# Designing a minibinder against a muconolactone isomerase domain-containing protein

The target is a muconolactone isomerase domain-containing protein from a Burkholderiaceae bacterium.

Target sequence: MTALCACSAPASMPHSDTAPVIAALIVKPRVTTSDPAAVLKPMRATLGEAAGTRYVRALAGDAHLVHLTGPAQPGEVAQLIERLRSSAAFQYVELDSMMKIR

Starting binder: GEEERERRIEDLYYALRGAVQDFFDANRLPSEIVRRAFREGYEVFAEKEYNEEVLFRRYERRVLRYLRRHLSPGLISSLRRVLRRTFREFMQ

Computed backbone of the complex, before any changes:
């Protein structure tokens, strides 16, 4: 992680905390992990560092909730998911765009 | 409070969804069928209901009703057992 300023988000996240959330994804790595970085690293390797990813929380079944954020546009979400699905790092990647249950 | 209750309902949804997904993966079943089952399950959880047992019974009914059109009775029985085990473990 690279930081630009001691008082702000690390430099590796110049757009991470304020970027709009465009989709929620449920991601299951093929290698079980509880480490958020072990989930995000292969996602970013697949999508490129310009694609915003934000770890949200662990889910049952060794899956993880991750937000896709800007600068990507909502219309790009399906393409990004298909790129993630082509990676050997993940058992599955699914869209969770409707989790505003209450 | 209410935020904790909302979080618990979300966690139940994710646990059941994950169980269905893992069941399909383990039995090499088509992903497009499970995604439609996910839609049925989401619609149950979109209702204004906070009782976990009521939500589970509705989920089981809706999802299995859909999946009976595509899966053998043996697979349906196995999935039902998985869902009931998942719910019991969640409620501990």
């Amino acid at each position: 992680m690279t930081a630009l300023c001691a008082c702000s988000a690390p430099a590796s996240m110049p757009h991470s905390d304020t970027a709009p959330v465009i989709a929620a994804l449920i991601v299951k790595p093929r290698v079980t992990t509880s480490d958020p970085a072990a989930v995000l690293k292969p996602m970013r390797a697949t999508l490129g560092e310009a694609a915003g990813t934000r770890y949200v929380r662990a889910l049952a079944g060794d899956a993880h909730l991750v937000h896709l954020t800007g600068p990507a546009q909502p219309g790009e979400v399906a393409q990004l998911i298909e790129r993630l699905r082509s990676s050997a790092a993940f058992q599955y990647v699914e869209l969770d765009s409707m989790m505003k249950i209450r | 409070g209410e935020e904790e209750r909302e979080r618990r309902i979300e966690d139940l949804y994710y646990a059941l969804r994950g169980a269905v997904q893992d069941f399909f993966d383990a039995n090499r079943l088509p992903s497009e069928i499970v995604r439609r089952a996910f839609r049925e399950g989401y619609e149950v959880f979109a209702e204004k209901e906070y009782n976990e047992e009521v939500l589970f019974r509705r989920y089981e009914r809706r999802v299995l009703r859909y999946l009976r059109r595509h899966l053998s009775p043996g697979l349906i029985s196995s999935l039902r057992r998985v869902l009931r085990r998942t719910f019991r473990e969640f409620m501990q």

All structures and effects on binding described here are computed predictions, not measurements.

## The first helix and the binder's loops

Trial 1: What do R17Q and D22E do? In the binder's first helix, Arg17 rests against target Ile26 and Glu94, and Asp22 forms a salt bridge with target Lys28.

Result: The pair is predicted to weaken binding greatly, so the starting binder remains the working design. Glu22 keeps the salt bridge, but Gln17 only grazes the target. Looser packing at position 17 is a plausible cause, though neither substitution is tested alone.

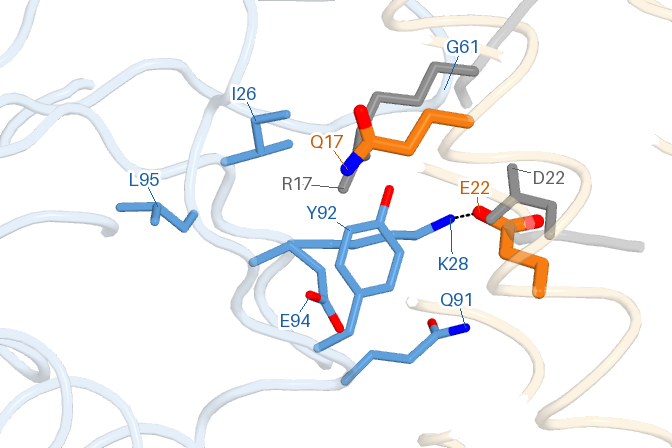
R17Q and D22E near target Ile26, Lys28 and Glu94, with old side chains gray, new ones orange and target residues blue. Here and below, any dashes link polar atoms that lie close in one sampled model; only those that persist from model to model count as bonds in the text.

Trial 2: How do R5E, E6Q, Q21M and R39A fare? Binder Gln21 lies against target Tyr92, Glu6 brushes target Arg102, and neither binder arginine has a lasting target partner.

Result: The calculation disfavors the set. Met21 still meets target Tyr92, and Gln6 brushes target Ile101. These small shifts do not explain the loss.

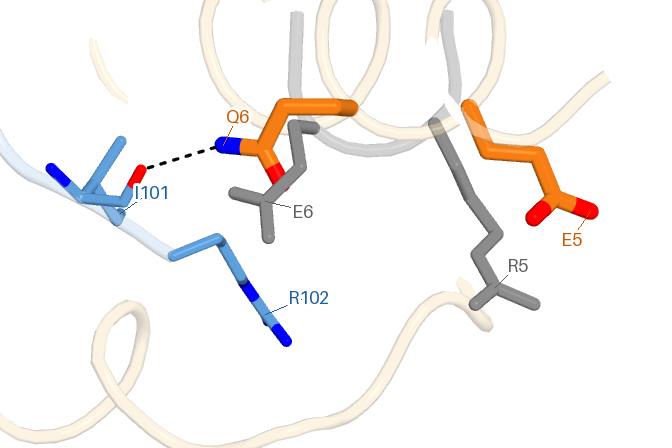
E6Q and R5E with target Ile101 and Arg102.

Trial 3: What follows from R28G and K48G? Both residues sit in binder loops without consistently touching the target.

Result: Binding is predicted to weaken, although binder Tyr14 gains a contact with target Arg57. The glycines may make the loops too flexible to hold the helices in place.

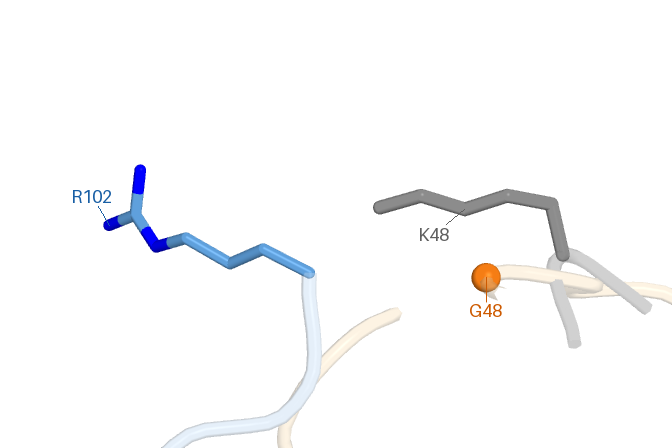
K48G with target Arg102.

## The salt bridges, the second helix and its neighboring loop

Trial 4: What happens with I9A, D11E, D22G and Y42D? Binder Asp11 and Asp22 form salt bridges with target Arg57 and Lys28, respectively. Tyr42, in the binder's second helix, leans on target Met98, while Ile9 has no regular partner.

Result: The combination is strongly disfavored by the calculation, and the binder can no longer be placed reliably. Removing an acid from position 22 and putting a charge beside target Met98 could both contribute.

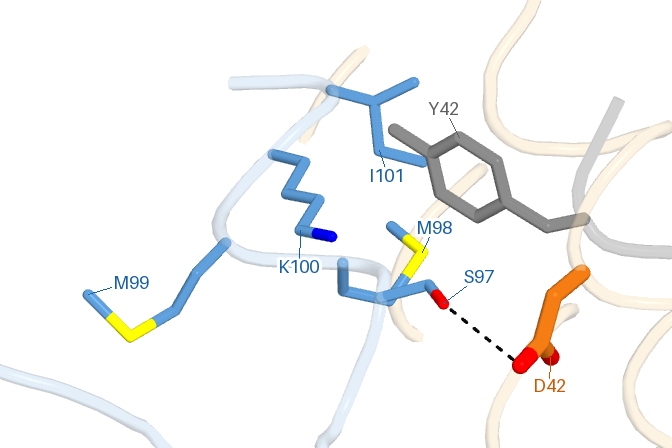
Y42D with target Ser97, Met98 and Ile101.

Trial 5: What about D22Y, F38Y, Y42L and K48R? Binder Asp22 pairs with target Lys28, Phe38 grazes target Glu94, and Tyr42 meets target Met98. Binder Lys48 makes no lasting contact.

Result: Predicted binding weakens sharply, with no dependable bound arrangement. Tyrosine cannot replace the salt bridge at position 22, but the other substitutions may share the blame.

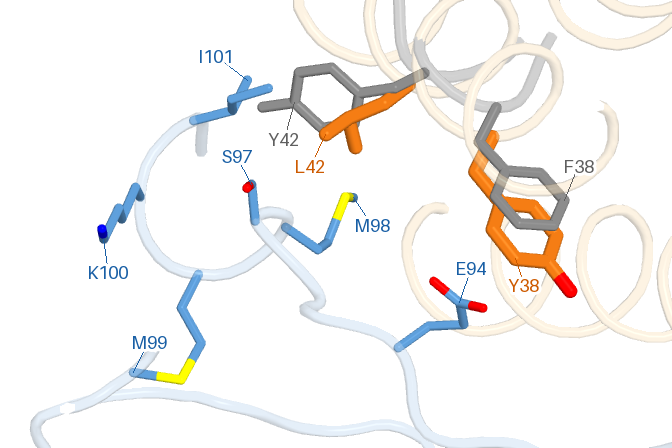
Y42L and F38Y with target Glu94, Met98 and Ile101.

Trial 6: What is the effect of E47I and E49N? Neither of these binder loop glutamates holds a contact with the target.

Result: Predicted binding is essentially unchanged, and the substitutions are not kept. The new residues also stay clear of the target, suggesting that these charges matter little.

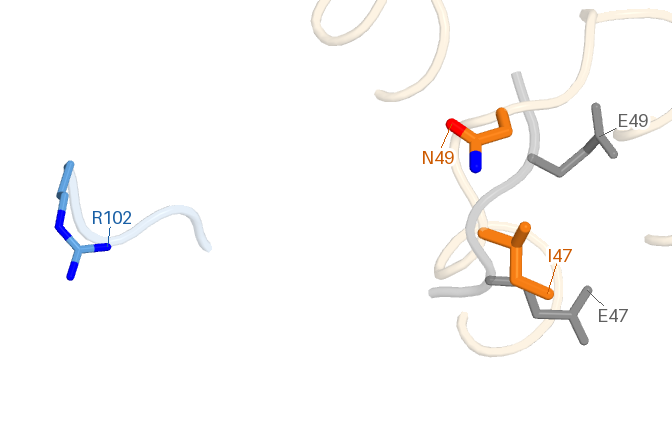
E47I and E49N with target Arg102.

Trial 7: How does the design respond to D22T and L55V? Binder Asp22 bridges to target Lys28, while Leu55, in the third helix, lies outside the interface.

Result: The calculation strongly disfavors the pair and finds no convincing placement. Every variant that removes the charge at position 22 has fared this way, which points to the salt bridge, although each carries other substitutions.

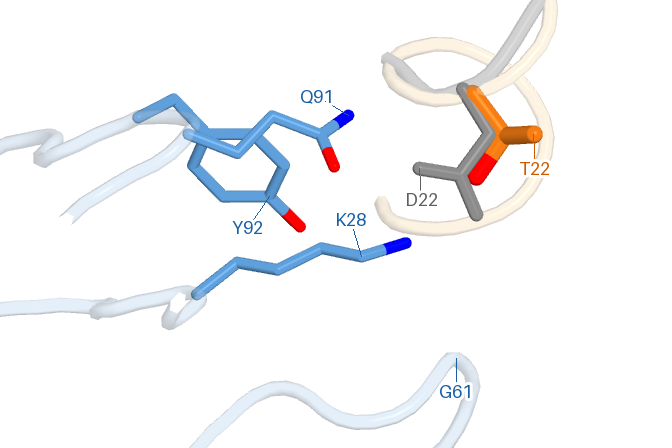
D22T, overlaid on the working design's pose, with target Lys28, Gln91 and Tyr92.

## The central face of the first helix

Trial 8: What do Y13R and A15G change? Binder Tyr13 lightly touches target Asp96, as Ala15 does target Ala60.

Result: They are predicted to weaken binding. Yet Arg13 gains a salt bridge to target Asp96 and contact with Met98, and binder Arg17 hydrogen-bonds to the backbone of target Leu95. A helix-destabilizing glycine may outweigh these gains.

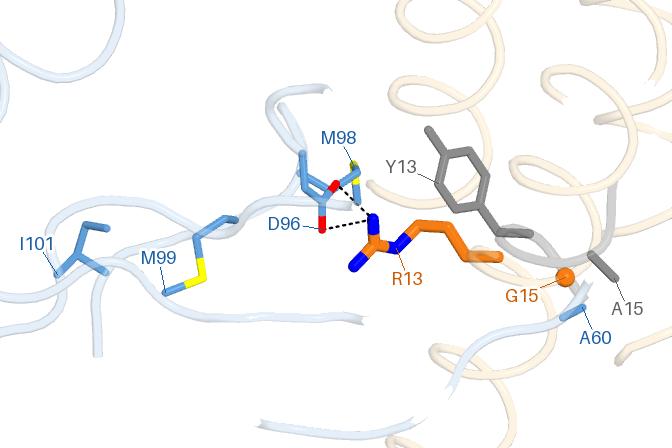
Y13R and A15G with target Ala60, Asp96 and Met98.

Trial 9: How do E6I and Q21Y perform? Binder Glu6 skims target Arg102, and Gln21 sits against target Tyr92.

Result: This variant is disfavored by the calculation. Tyr21 reaches both Tyr92 and Glu94 of the target, while Ile6 has no regular partner. The contacts offer no clear explanation.

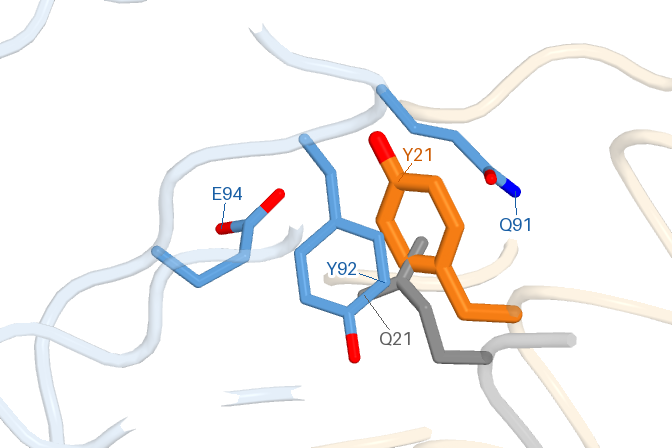
Q21Y with target Gln91, Tyr92 and Glu94.

Trial 10: What comes of I9Q, D11Q, Y14Q and F45S? Binder Tyr14 nestles among target Ile26, Leu59, Asp96 and Met99, hydrogen-bonding to Asp96. Binder Asp11 pairs with target Arg57, Phe45 grazes target Ile101, and Ile9 has no partner.

Result: The set is predicted to weaken binding severely, leaving the binder's position uncertain. Glutamine supplies neither the ring at 14 nor the charge at 11, and either loss could be costly.

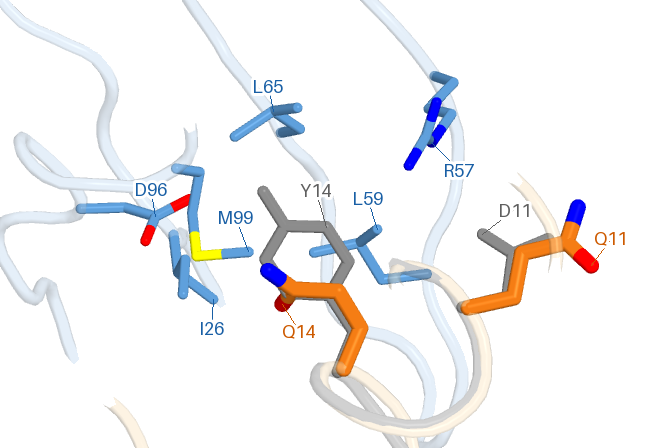
Y14Q and D11Q, overlaid on the working design's pose, with target Ile26, Arg57, Leu59 and Asp96.

Trial 11: What about Y14R, Q21M, R28E and Y50E? Binder Tyr14 covers target Ile26 and Leu59, and Gln21 meets target Tyr92. The binder loop residues Arg28 and Tyr50 make no lasting contact.

Result: The calculation heavily disfavors this variant and yields no trustworthy complex. Arginine could in principle pair with target Asp96, but probably suits the surrounding hydrophobic patch poorly. Its effect is not isolated here.

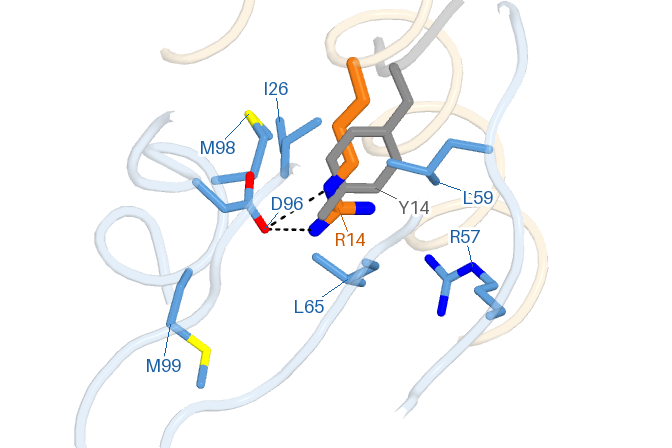
Y14R with target Ile26, Leu59, Asp96 and Met99.

Trial 12: What do R17H and E47D do? Binder Arg17 lies across target Ile26 and Glu94, while Glu47 sits outside the interface.

Result: The pair is predicted to strengthen binding and enters the working design. His17 keeps both partners, and Asp47 has none. Binder Asp25 trades its hydrogen bond to target Gln91 for packing, and binder Arg35 settles against target Arg85. A compact ring may fit position 17 well, though the loop substitution could also contribute.

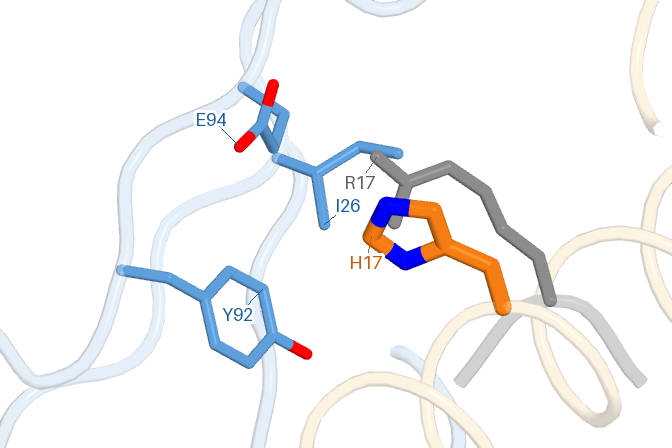
R17H with target Ile26, Tyr92 and Glu94.

Trial 13: How do Q21M, R39A, E43K and Y50R fare? Of these binder residues, only Gln21 consistently touches the target, at Tyr92.

Result: The calculation favors the set, and all four carry forward. Met21 spans target Tyr92 and Glu94, while the other three stay out of contact. Binder Asp25 regains its hydrogen bond, and Arg35 eases off target Arg85. Methionine's broader packing may help, but Q21M also appears in the disfavored trials 2 and 11, so it cannot take sole credit.

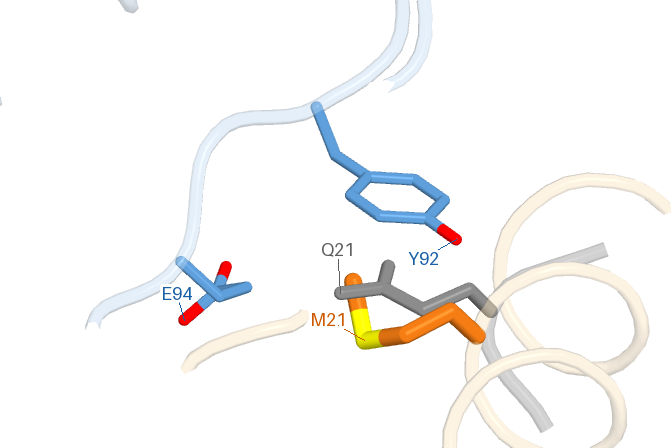
Q21M with target Tyr92 and Glu94.

## The flanks of the interface

Trial 14: What does D11Y do alone? Binder Asp11 forms a salt bridge with target Arg57.

Result: It is predicted to weaken binding greatly, and no reliable placement emerges. The lost charge, the bulky ring or both are the likely cause. The acidic D11E belonged to a disfavored set in trial 4, so charge alone is not shown to suffice.

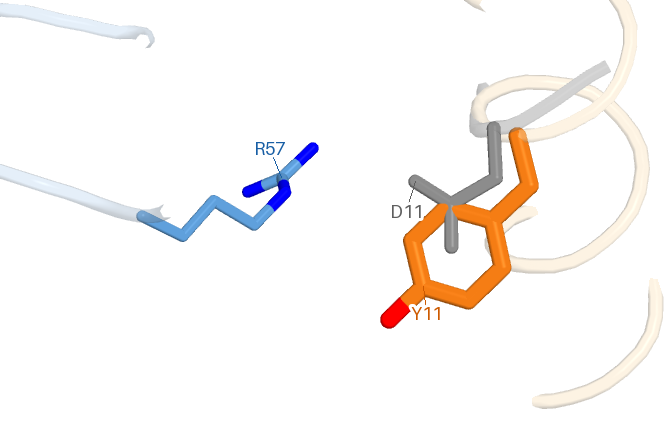
D11Y with target Arg57.

Trial 15: What does Y42F do alone? In the working design, binder Tyr42 rests against target Ser97 and Ile101.

Result: The substitution is favored by the calculation and is kept. Phe42 retains both partners and adds target Met98, while binder Tyr14 gains a hydrogen bond to target Arg102. Without its hydroxyl, the ring probably settles better on this largely nonpolar surface.

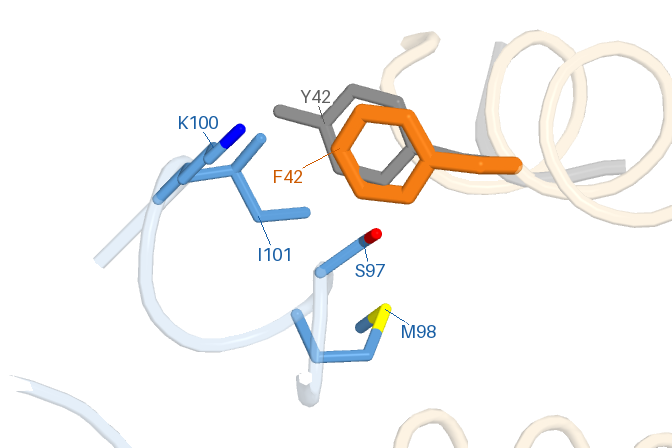
Y42F with target Ser97, Met98 and Ile101.

Trial 16: What follows from R7Q and F42Y? Binder Arg7 lies against the like-charged target Arg57, and Phe42 contacts target Ser97, Met98 and Ile101.

Result: Predicted binding weakens, so the working design stands. Gln7 only brushes target Arg57, Tyr42 loses target Ile101, and binder Tyr14 loses its bond to target Arg102. Given trial 15, the restored hydroxyl is a likely cause, and any relief of repulsion at position 7 does not compensate.

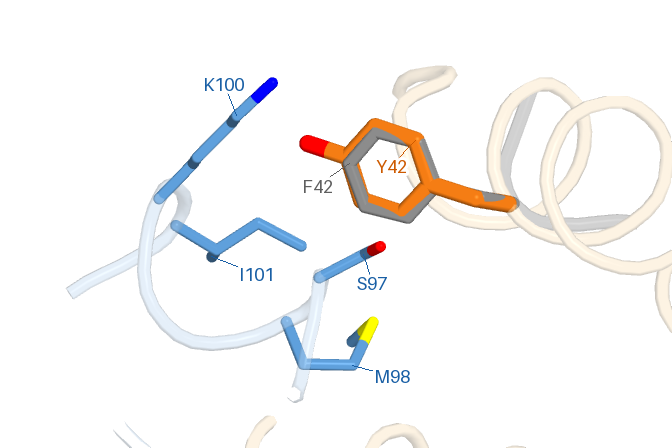
F42Y with target Ser97, Met98 and Ile101.

Trial 17: What happens with D25V and F38L? Binder Asp25 touches and hydrogen-bonds to target Gln91, while Phe38 now has no regular target partner.

Result: The pair is predicted to strengthen binding and joins the working design. Val25 only skims target Gln91 and Tyr92, and Leu38 stays out of contact, so the contacts do not explain the gain.

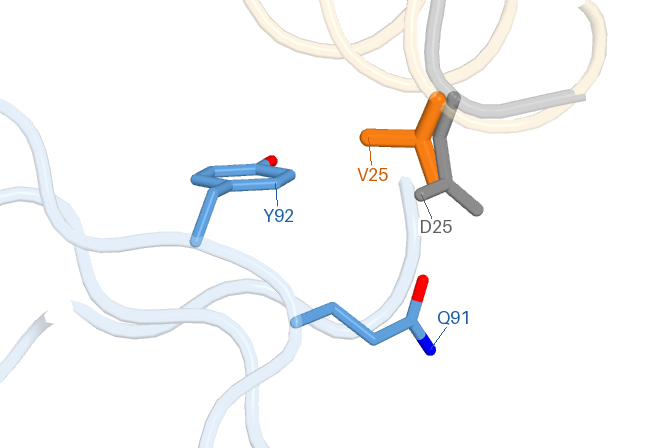
D25V with target Gln91 and Tyr92.

## The interface as a whole

The best design comes from trial 17 and carries R17H, Q21M, D25V, F38L, R39A, Y42F, E43K, E47D and Y50R. The calculation favors it over the starting binder by a wide margin and models its interface with confidence.

Final binder: GEEERERRIEDLYYALHGAVMDFFVANRLPSEIVRRALAEGFKVFADKERNEEVLFRRYERRVLRYLRRHLSPGLISSLRRVLRRTFREFMQ

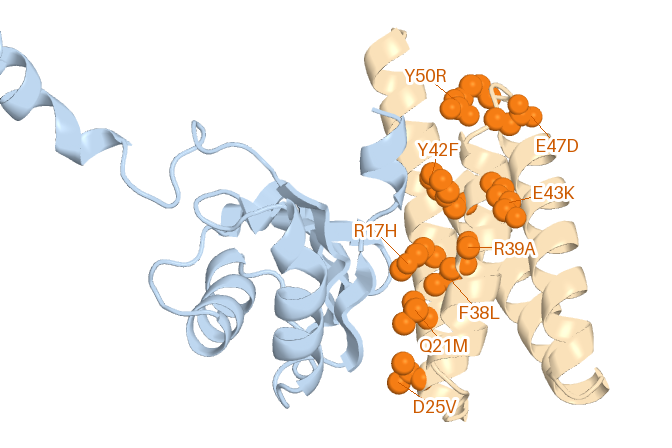
The final complex, with the target pale blue, the binder pale orange and side chains that differ from the start as orange spheres.

The predictions favor a binder whose first helix sets a packing surface between acidic residues. At its center, Tyr14 covers target Ile26, Leu59 and Met98 and hydrogen-bonds to target Asp96 and Arg102. On one side, binder Glu10 and Asp11 pair with target Arg57. On the other, binder Asp22 pairs with target Lys28.

Favored designs also place histidine at 17 against target Ile26 and Glu94, and methionine at 21 against target Tyr92 and Glu94, though neither is tested alone. From the second helix, binder Arg35 forms a salt bridge with target Glu94. At binder position 42, facing target Met98 and Ile101, phenylalanine is preferred to tyrosine, the one gain traced to a single substitution.

The predictions disfavor variants that remove the acid at binder position 11 or 22, replace the ring at 14 with a flexible polar side chain, or introduce glycine into the first helix or loops. Most of that evidence comes from combined substitutions. Extra contacts alone are a poor guide: a design can gain a salt bridge and be disfavored, or lose a hydrogen bond and be favored.